The starting design is a 92-residue minibinder that lays its third and fourth helices against a WXG100 family type VII secretion target from Actinomycetes.

Target sequence: MHDKSTFYGIDPQQSREHARAMRSGAGDLSDIVGAIGSMLSQVTWTGPGAERFLQEWDGALRPELENATQNLRENAAELDRRAEMQEEASR

Starting design: EELSIDEYFEIAFEILEKAEETGNTDDFKELIKLFKSNEELSIVAELLEILLIYLNKYKFFKILFKLIIRIGIKILKMMYEFYKEKEEEEEQ

The predicted pose of the binder on its target:
């Protein structure tokens, strides 16, 4: 109870606040992907460049962004695990 | 005729790269206005409007702010290639 969080550098409460921010960011990133996809779906894309554009979006960029949201969620979960371990060590 | 496709996108890339380095999005409103002035390119303005909402939300979270900028730059490159190919076809 005696300021162990400040003595050893990692504050469990601050770690959980970062985890919450990362989860909010992952959700917003997912919302950005959805908004862009909806925007692209409302425009008529024609010609060989249109097919290439949509394939780069659906086949490369969208999956890359979905990976980023998963990584944010995994990092958030790791921060929560570290916060729990720190609190247990400090009991 | 006043700005070429190259010039529109060069301005966009410069503004986004500056925002990535500085955390400053002050130039986005003028960039959106610029793309809205060209009806063909107005979808780029819609992209920028989406990005700006979230950039403002994460102004103080550098990792997320920079990620959103990088997403924007990548999509802008894809759109640039599309409009250049369309321009080349129309020059036939």
């Amino acid at each position: 109870m005696h300021d162990k969080s400040t003595f050893y550098g990692i504050d469990p409460q601050q770690s959980r606040e970062h985890a919450r921010a990362m989860r909010s960011g992952a959700g917003d990133l997912s919302d950005i992907v959805g908004a862009i996809g909806s925007m692209l779906s409302q425009v008529t894309w024609t010609g060989p460049g249109a097919e290439r554009f949509l394939q780069e979006w659906d086949g490369a960029l969208r999956p890359e962004l979905e990976n980023a949201t998963q990584n944010l969620r995994e990092n958030a979960a790791e921060l929560d695990r570290r916060a729990e371990m720190q609190e247990e060590a400090s009991r | 005729e006043e700005l070429s496709i190259d010039e529109y996108f060069e301005i966009a890339f410069e503004i986004l790269e500056k925002a990535e380095e500085t955390g400053n999005t002050d130039d986005f409103k003028e960039l959106i206005k610029l793309f809205k002035s060209n009806e063909e390119l107005s979808i780029v303005a819609e992209l920028l409007e989406i990005l700006l909402i979230y950039l403002n939300k994460y102004k103080f979270f550098k990792i997320l702010f920079k990620l959103i900028i990088r997403i924007g730059i990548k999509i802008l490159k894809m759109m640039y290639e599309f409009y250049k190919e369309k321009e080349e076809e129309e020059e036939q």

The binder's third helix runs along the target from Asp28 to Met39, while the fourth reaches target Leu61, Phe53 and the loop around Trp45. All structures and binding outcomes here are computed, not measured. Each candidate carries substitutions in the best binder so far, called the template, and is compared with it.

## Candidate 1

Q: What does Glu46Leu + Glu85Leu do to binding?

A: It impairs predicted binding. Leu46, in the third helix, rests on target Met39 as the glutamate does. In the fourth helix, Glu85 hydrogen-bonds to the backbone of target Gly49, which Leu85 only grazes. The pair may therefore add greasy surface without new packing to show for it.

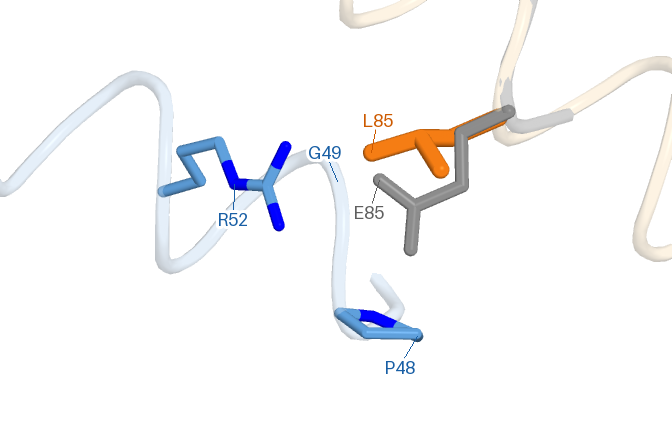
Glu85Leu near target Pro48, Gly49 and Arg52, with the old side chain gray, the new one orange and target residues blue. Only one of the repeated predictions is pictured each time, with dashes for its possible hydrogen bonds; only those that persist from model to model count as bonds in the text.

## Candidate 2

Q: A colleague wonders whether Tyr58Asn + Phe82Tyr binds more poorly than the template. Does it?

A: No, it is predicted to bind more strongly. Tyr82, in the fourth helix, keeps phenylalanine's packing on target Trp45, Gly49 and Ala50 and adds a hydrogen bond to the backbone of target Thr46. A hydroxyl suits a loop with backbone groups available. Asn58, in the third helix, gives up tyrosine's contacts with target Ser24 and Gly25 but still hydrogen-bonds to target Asp28. The new loop bond may outweigh those losses, though neither substitution is tested alone. Both enter the template.

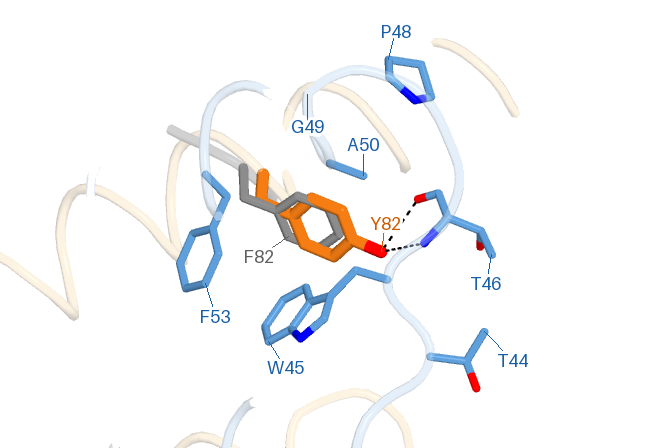
Phe82Tyr beside target Trp45, Thr46, Gly49 and Ala50.

## Candidate 3

Q: Plainly, does Ile75Pro + Glu85Asp help or harm?

A: It harms, in the prediction. Ile75, in the fourth helix, touches target Ile36, Trp57 and Leu61, whereas proline keeps only Leu61 and tends to distort helices. The shorter Asp85 retains the template's salt bridge to target Arg52 but loses the bond to target Gly49. Helix strain is a plausible cause.

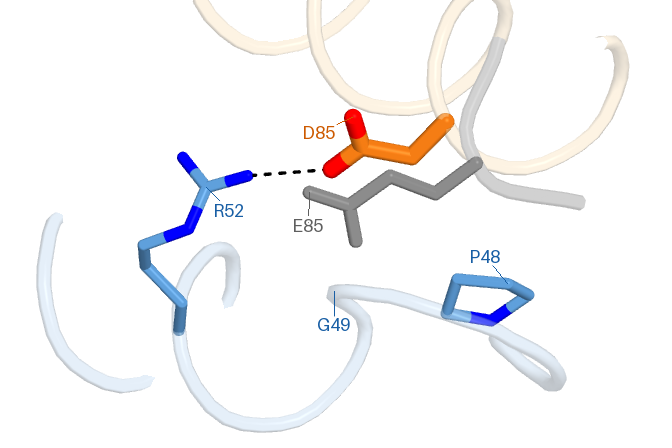
Glu85Asp near target Pro48, Gly49 and Arg52.

## Candidate 4

Q: How would Leu47Gln + Asn58Val change the interaction?

A: It would be expected to weaken it. Leu47, in the third helix, lies on target Ile36 and Met39, and the polar glutamine keeps only Met39. Val58 cannot hydrogen-bond to target Asp28. The binder also shifts, and its Ile50 loses target Ile36 and Met39, suggesting that this hydrophobic patch is poorly served by a polar side chain.

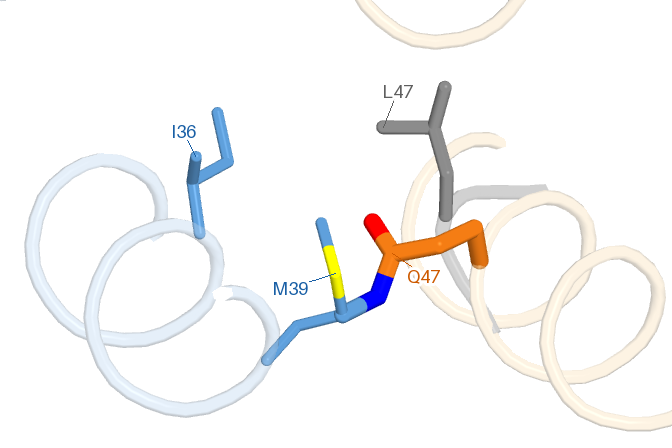
Leu47Gln beside target Ile36 and Met39.

## Candidate 5

Q: May I ask whether Ile68Thr + Phe82Ile, or Tyr82Ile as it reads on the current template, reduces the binder's hold?

A: Yes, the predicted hold is greatly reduced. Ile68, in the fourth helix, packs against target Ile32, which the smaller, polar threonine hardly reaches. Ile82 stays on the target loop and gains target Phe53 but loses the Thr46 bond. Binder Met78 and Met79 also lose contacts with target aromatic rings. The fourth helix seems to loosen in two places, and either substitution could contribute.

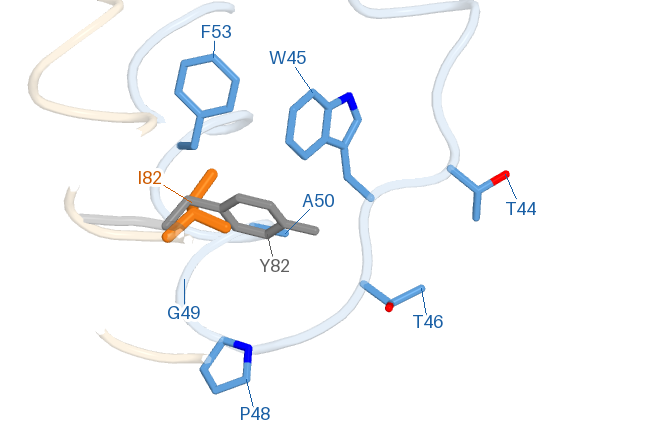
Tyr82Ile beside target Trp45, Thr46, Gly49, Ala50 and Phe53.

## Candidate 6

Q: Does Ile43Trp + Ile75Trp make the binder stickier?

A: No, it is modelled as less sticky. Trp43, in the third helix, trades target Met39 for Trp45 while keeping target Val43. Trp75 retains target Ile36 and Leu61 but loses Trp57, and binder Ile50 comes off target Ile36. The large rings may prevent the helices from settling closely.

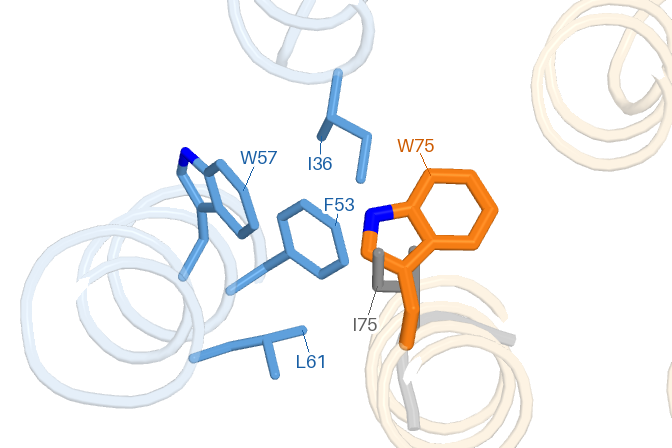
Ile75Trp among target Ile36, Phe53, Trp57 and Leu61.

## Candidate 7

Q: What does Asn58Leu + Tyr82Val do to binding?

A: It leaves predicted binding about unchanged, so the template stays. Leu58 replaces the hydrogen bond to target Asp28 with packing. Val82 loses target Thr46 but keeps Trp45, Gly49 and Ala50. Both hydrogen bonds thus appear dispensable here, which casts suspicion on Ile68Thr in candidate 5.

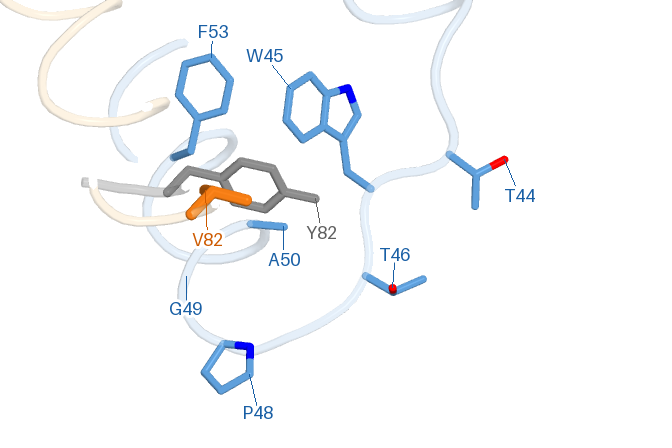
Tyr82Val beside target Trp45, Thr46, Gly49 and Ala50.

## Candidate 8

Q: My colleague asks whether Met79Leu + Glu85Ala binds more poorly than the template. What is your opinion?

A: It is predicted to bind more strongly. In the fourth helix, Met79 touches target Phe53, while Leu79 reaches both Phe53 and Trp45. Ala85 keeps target Pro48 but gives up the Gly49 bond and the Arg52 salt bridge. Leucine may fit better between the aromatic rings, and alanine favors helices, but their shares cannot be separated. Both are carried forward.

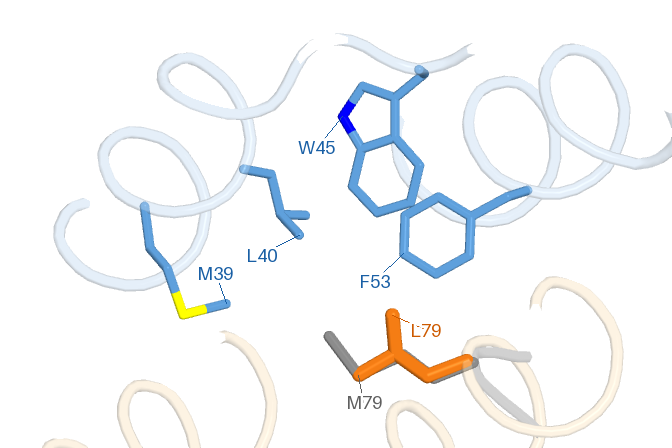
Met79Leu among target Met39, Leu40, Trp45 and Phe53.

## Candidate 9

Q: Tell me plainly, does Leu67Ile + Lys74Arg help or harm?

A: Neither, by the prediction. Both sit in the fourth helix. Ile67 loses leucine's contact with target Leu29, while Arg74 stays on target Leu61 and adds a salt bridge to target Glu64. The effects may cancel, or both may be small.

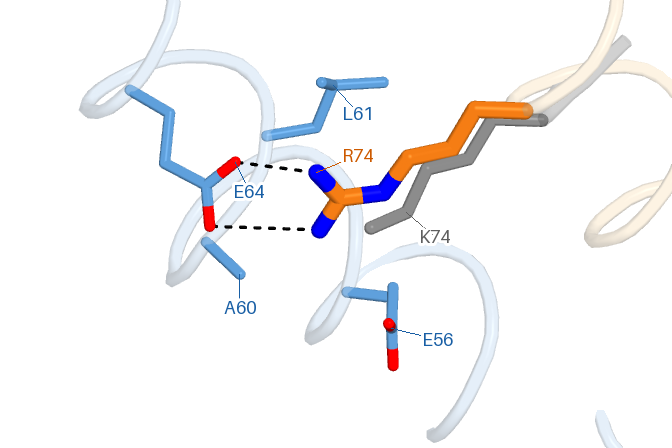
Lys74Arg near target Leu61 and Glu64.

## Candidate 10

Q: How would Glu17Asp + Lys86Gln change the interaction?

A: The prediction is that it would hardly change it. Position 17, in the first helix, makes no lasting target contact with either side chain. In the fourth helix, Gln86 hydrogen-bonds to the backbone of target Thr46 and Pro48, which lysine only brushes. Such bonds may do little more than replace bonds to water.

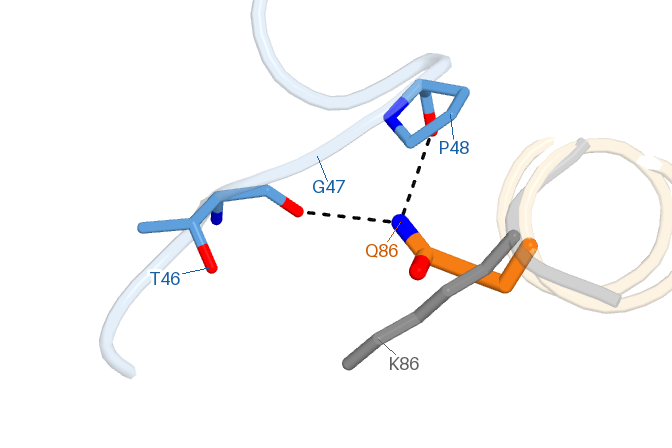
Lys86Gln beside target Thr46, Gly47 and Pro48.

## Candidate 11

Q: If you don't mind, does Tyr54Leu + Phe61Trp reduce the binder's hold?

A: Yes, the computed hold drops sharply. Tyr54, in the third helix, spreads across target Asp28, Asp31 and Ile32, while leucine covers only Ile32. Binder Ile50 also loses target Ile36. Trp61, in the binder's connecting loop, gains packing on target Ala21, Met22 and Gly25, where phenylalanine scarcely engages. Losing the broad, polar-tipped tyrosine is a plausible cause, though tryptophan's bulk could also interfere.

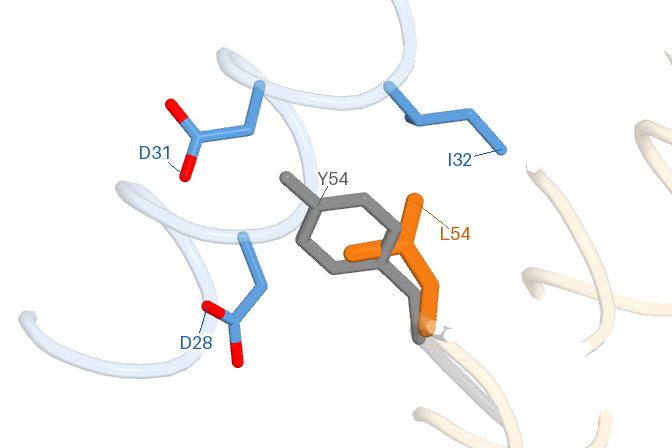
Tyr54Leu beside target Asp28, Asp31 and Ile32.

## Candidate 12

Q: Does Ile43Gln + Ile75Val make the binder stickier?

A: No, less sticky in the model. Ile43 touches target Met39, Val43 and Trp45, and glutamine keeps only Val43. The shorter Val75 makes just glancing contact with target Ile36 and Leu61, and binder Ile50 again loses Ile36. A polar amide is probably a poor match for the nonpolar cluster around position 43.

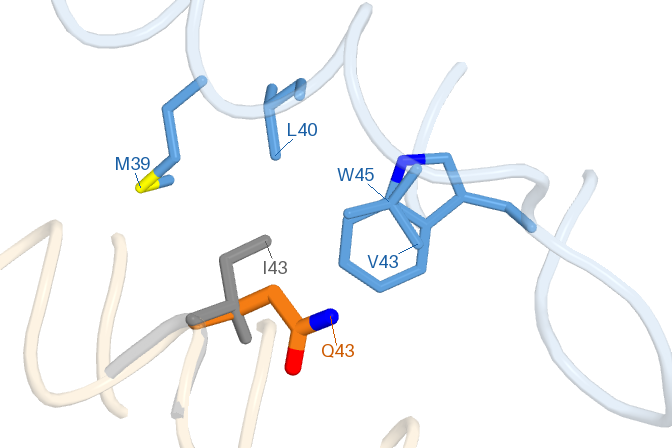
Ile43Gln among target Met39, Leu40, Val43 and Trp45.

## Candidate 13

Q: What does Ile43Leu + Met78His do to binding?

A: Predicted binding stays about the same. Leu43 preserves all of isoleucine's contacts, consistent with a preference for a medium aliphatic side chain. His78, in the fourth helix, keeps target Phe53 and Glu56 but loses Trp57, a loss that gains elsewhere may offset.

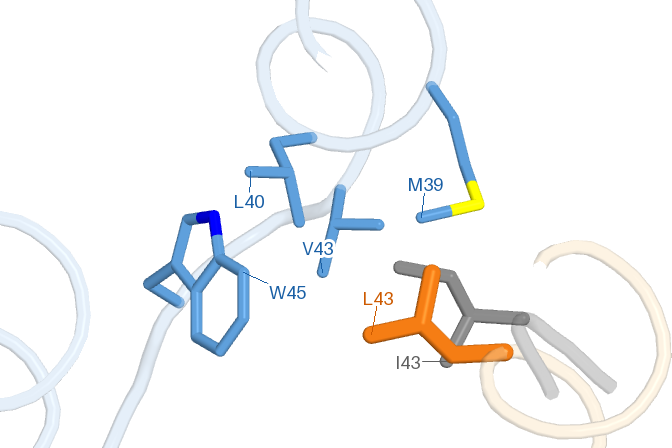
Ile43Leu among target Met39, Leu40, Val43 and Trp45.

## Candidate 14

Q: A colleague wants to know whether Leu79Phe + Glu81Ser binds more poorly than the template. Does it?

A: No, predicted binding is comparable. Phe79 keeps target Phe53, but both it and binder Ile43 lose target Trp45. Ser81, in the fourth helix, removes a negative charge close to target Glu56. Reduced repulsion might balance the lost packing.

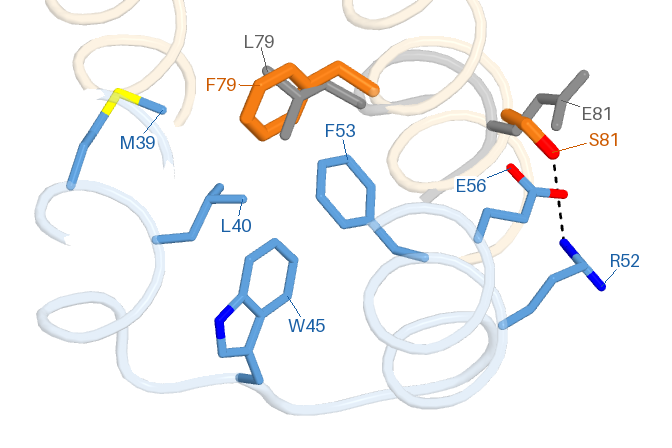
Leu79Phe + Glu81Ser near target Trp45, Arg52, Phe53 and Glu56.

## Candidate 15

Q: In plain terms, does Glu81Lys + Glu89Phe help or harm?

A: Neither, really, as modelled. Lys81 forms a salt bridge with target Glu56 but brings positive charge near target Arg52, so either charge here meets a like one. Phe89, at the end of the fourth helix, leans on target Pro48 just as glutamate does.

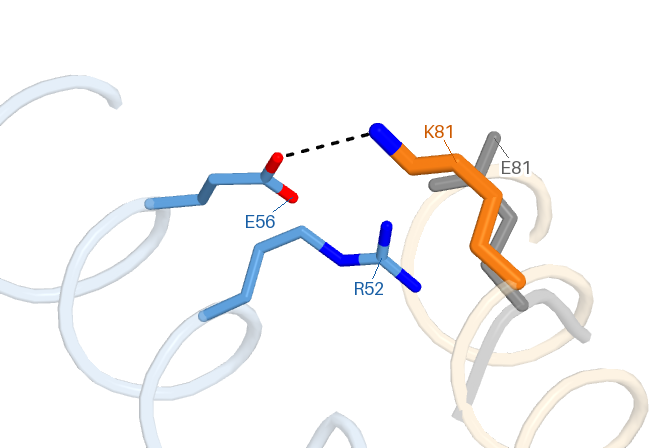
Glu81Lys near target Arg52 and Glu56.

## Candidate 16

Q: How would Glu46Lys + Phe61Tyr change the interaction?

A: It is not expected to change it much. Lys46 still lies against target Met39, suggesting that the side chain's carbon stem matters more than the sign of its charge. Tyr61 only skims target Ala21, Met22 and Gly25.

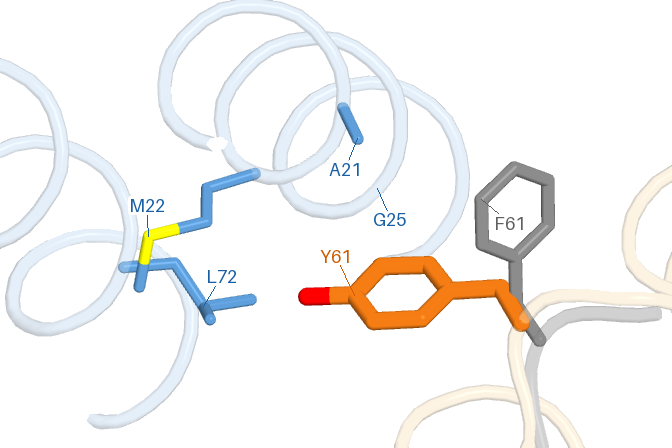
Phe61Tyr near target Ala21, Met22 and Gly25.

## Candidate 17

Q: May I ask whether Ile75Ala + Glu81Asn reduces the binder's hold?

A: No, the predicted hold is about the same. Ala75 loses target Ile36 and hardly reaches Leu61, while Asn81 removes the like charge near target Glu56. Binder Phe61, Leu64 and Lys74 gain contacts, which may compensate. A smaller side chain at 75 can evidently be tolerated, making Ile43Gln the likelier cause in candidate 12.

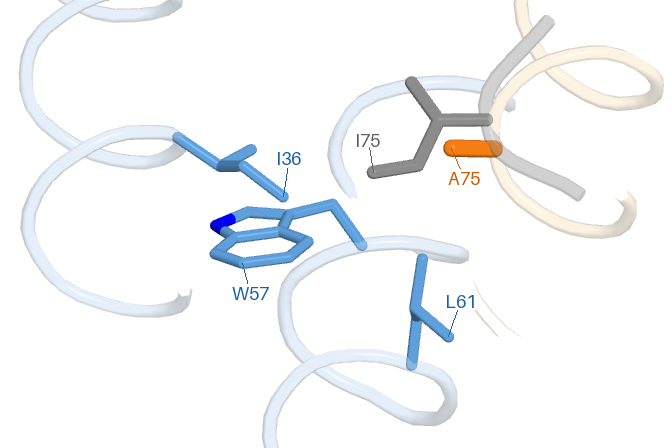
Ile75Ala near target Ile36, Trp57 and Leu61.

## Candidate 18

Q: Does Phe61Tyr + Glu81Asp make the binder stickier?

A: No, it is predicted to be about equally sticky. Tyr61 now rests on target Met22, and the shorter Asp81 withdraws from target Glu56 without finding another partner. Both positions appear peripheral.

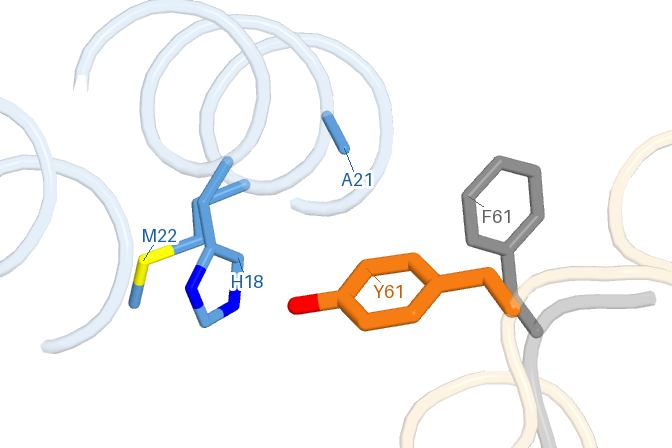
Phe61Tyr near target His18, Ala21 and Met22.

## The resulting design

The best design is candidate 8, carrying Tyr58Asn + Met79Leu + Phe82Tyr + Glu85Ala. It has a confidently modelled interface and is predicted to bind better than the start.

Final sequence: EELSIDEYFEIAFEILEKAEETGNTDDFKELIKLFKSNEELSIVAELLEILLIYLNKNKFFKILFKLIIRIGIKILKMLYEYYKAKEEEEEQ

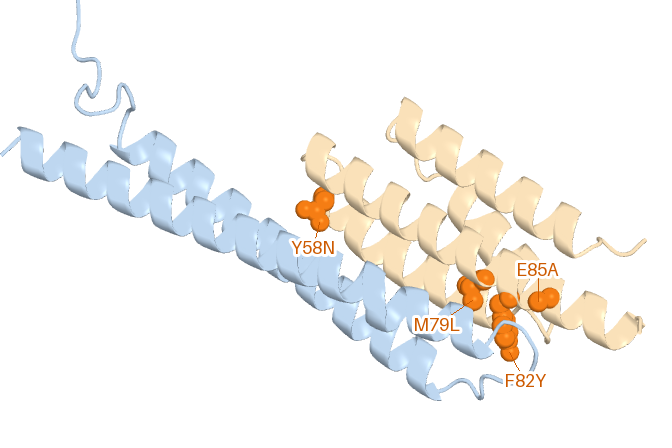
The final complex, with the target pale blue, the binder pale orange and side chains that differ from the start as orange spheres.

## What this target wants

Because substitutions come in pairs, the preferences at single positions are inferences. The predictions favor a hydrophobic face built from two helices, with medium aliphatic side chains at binder positions 43, 47, 50 and 68 covering the target from Ile32 to Trp45. Tyr54 suits the stretch where target Ile32 meets Asp28 and Asp31. Along the fourth helix, the favored design places Ile75 on target Ile36 and Leu61, Leu79 against Trp45 and Phe53, Tyr82 along the loop, and a small Ala85 on Pro48.

Extra hydrogen bonds and salt bridges from positions 74, 81 and 86 bring no clear predicted gain. The models argue against polar side chains at 43, 47 and 68, tryptophan at 43 and 75, proline at 75, and pairing Leu54 with Trp61. Above all, they favor keeping the hydrophobic face closely seated: every candidate in which binder Ile50 loses target Ile36 fares worse.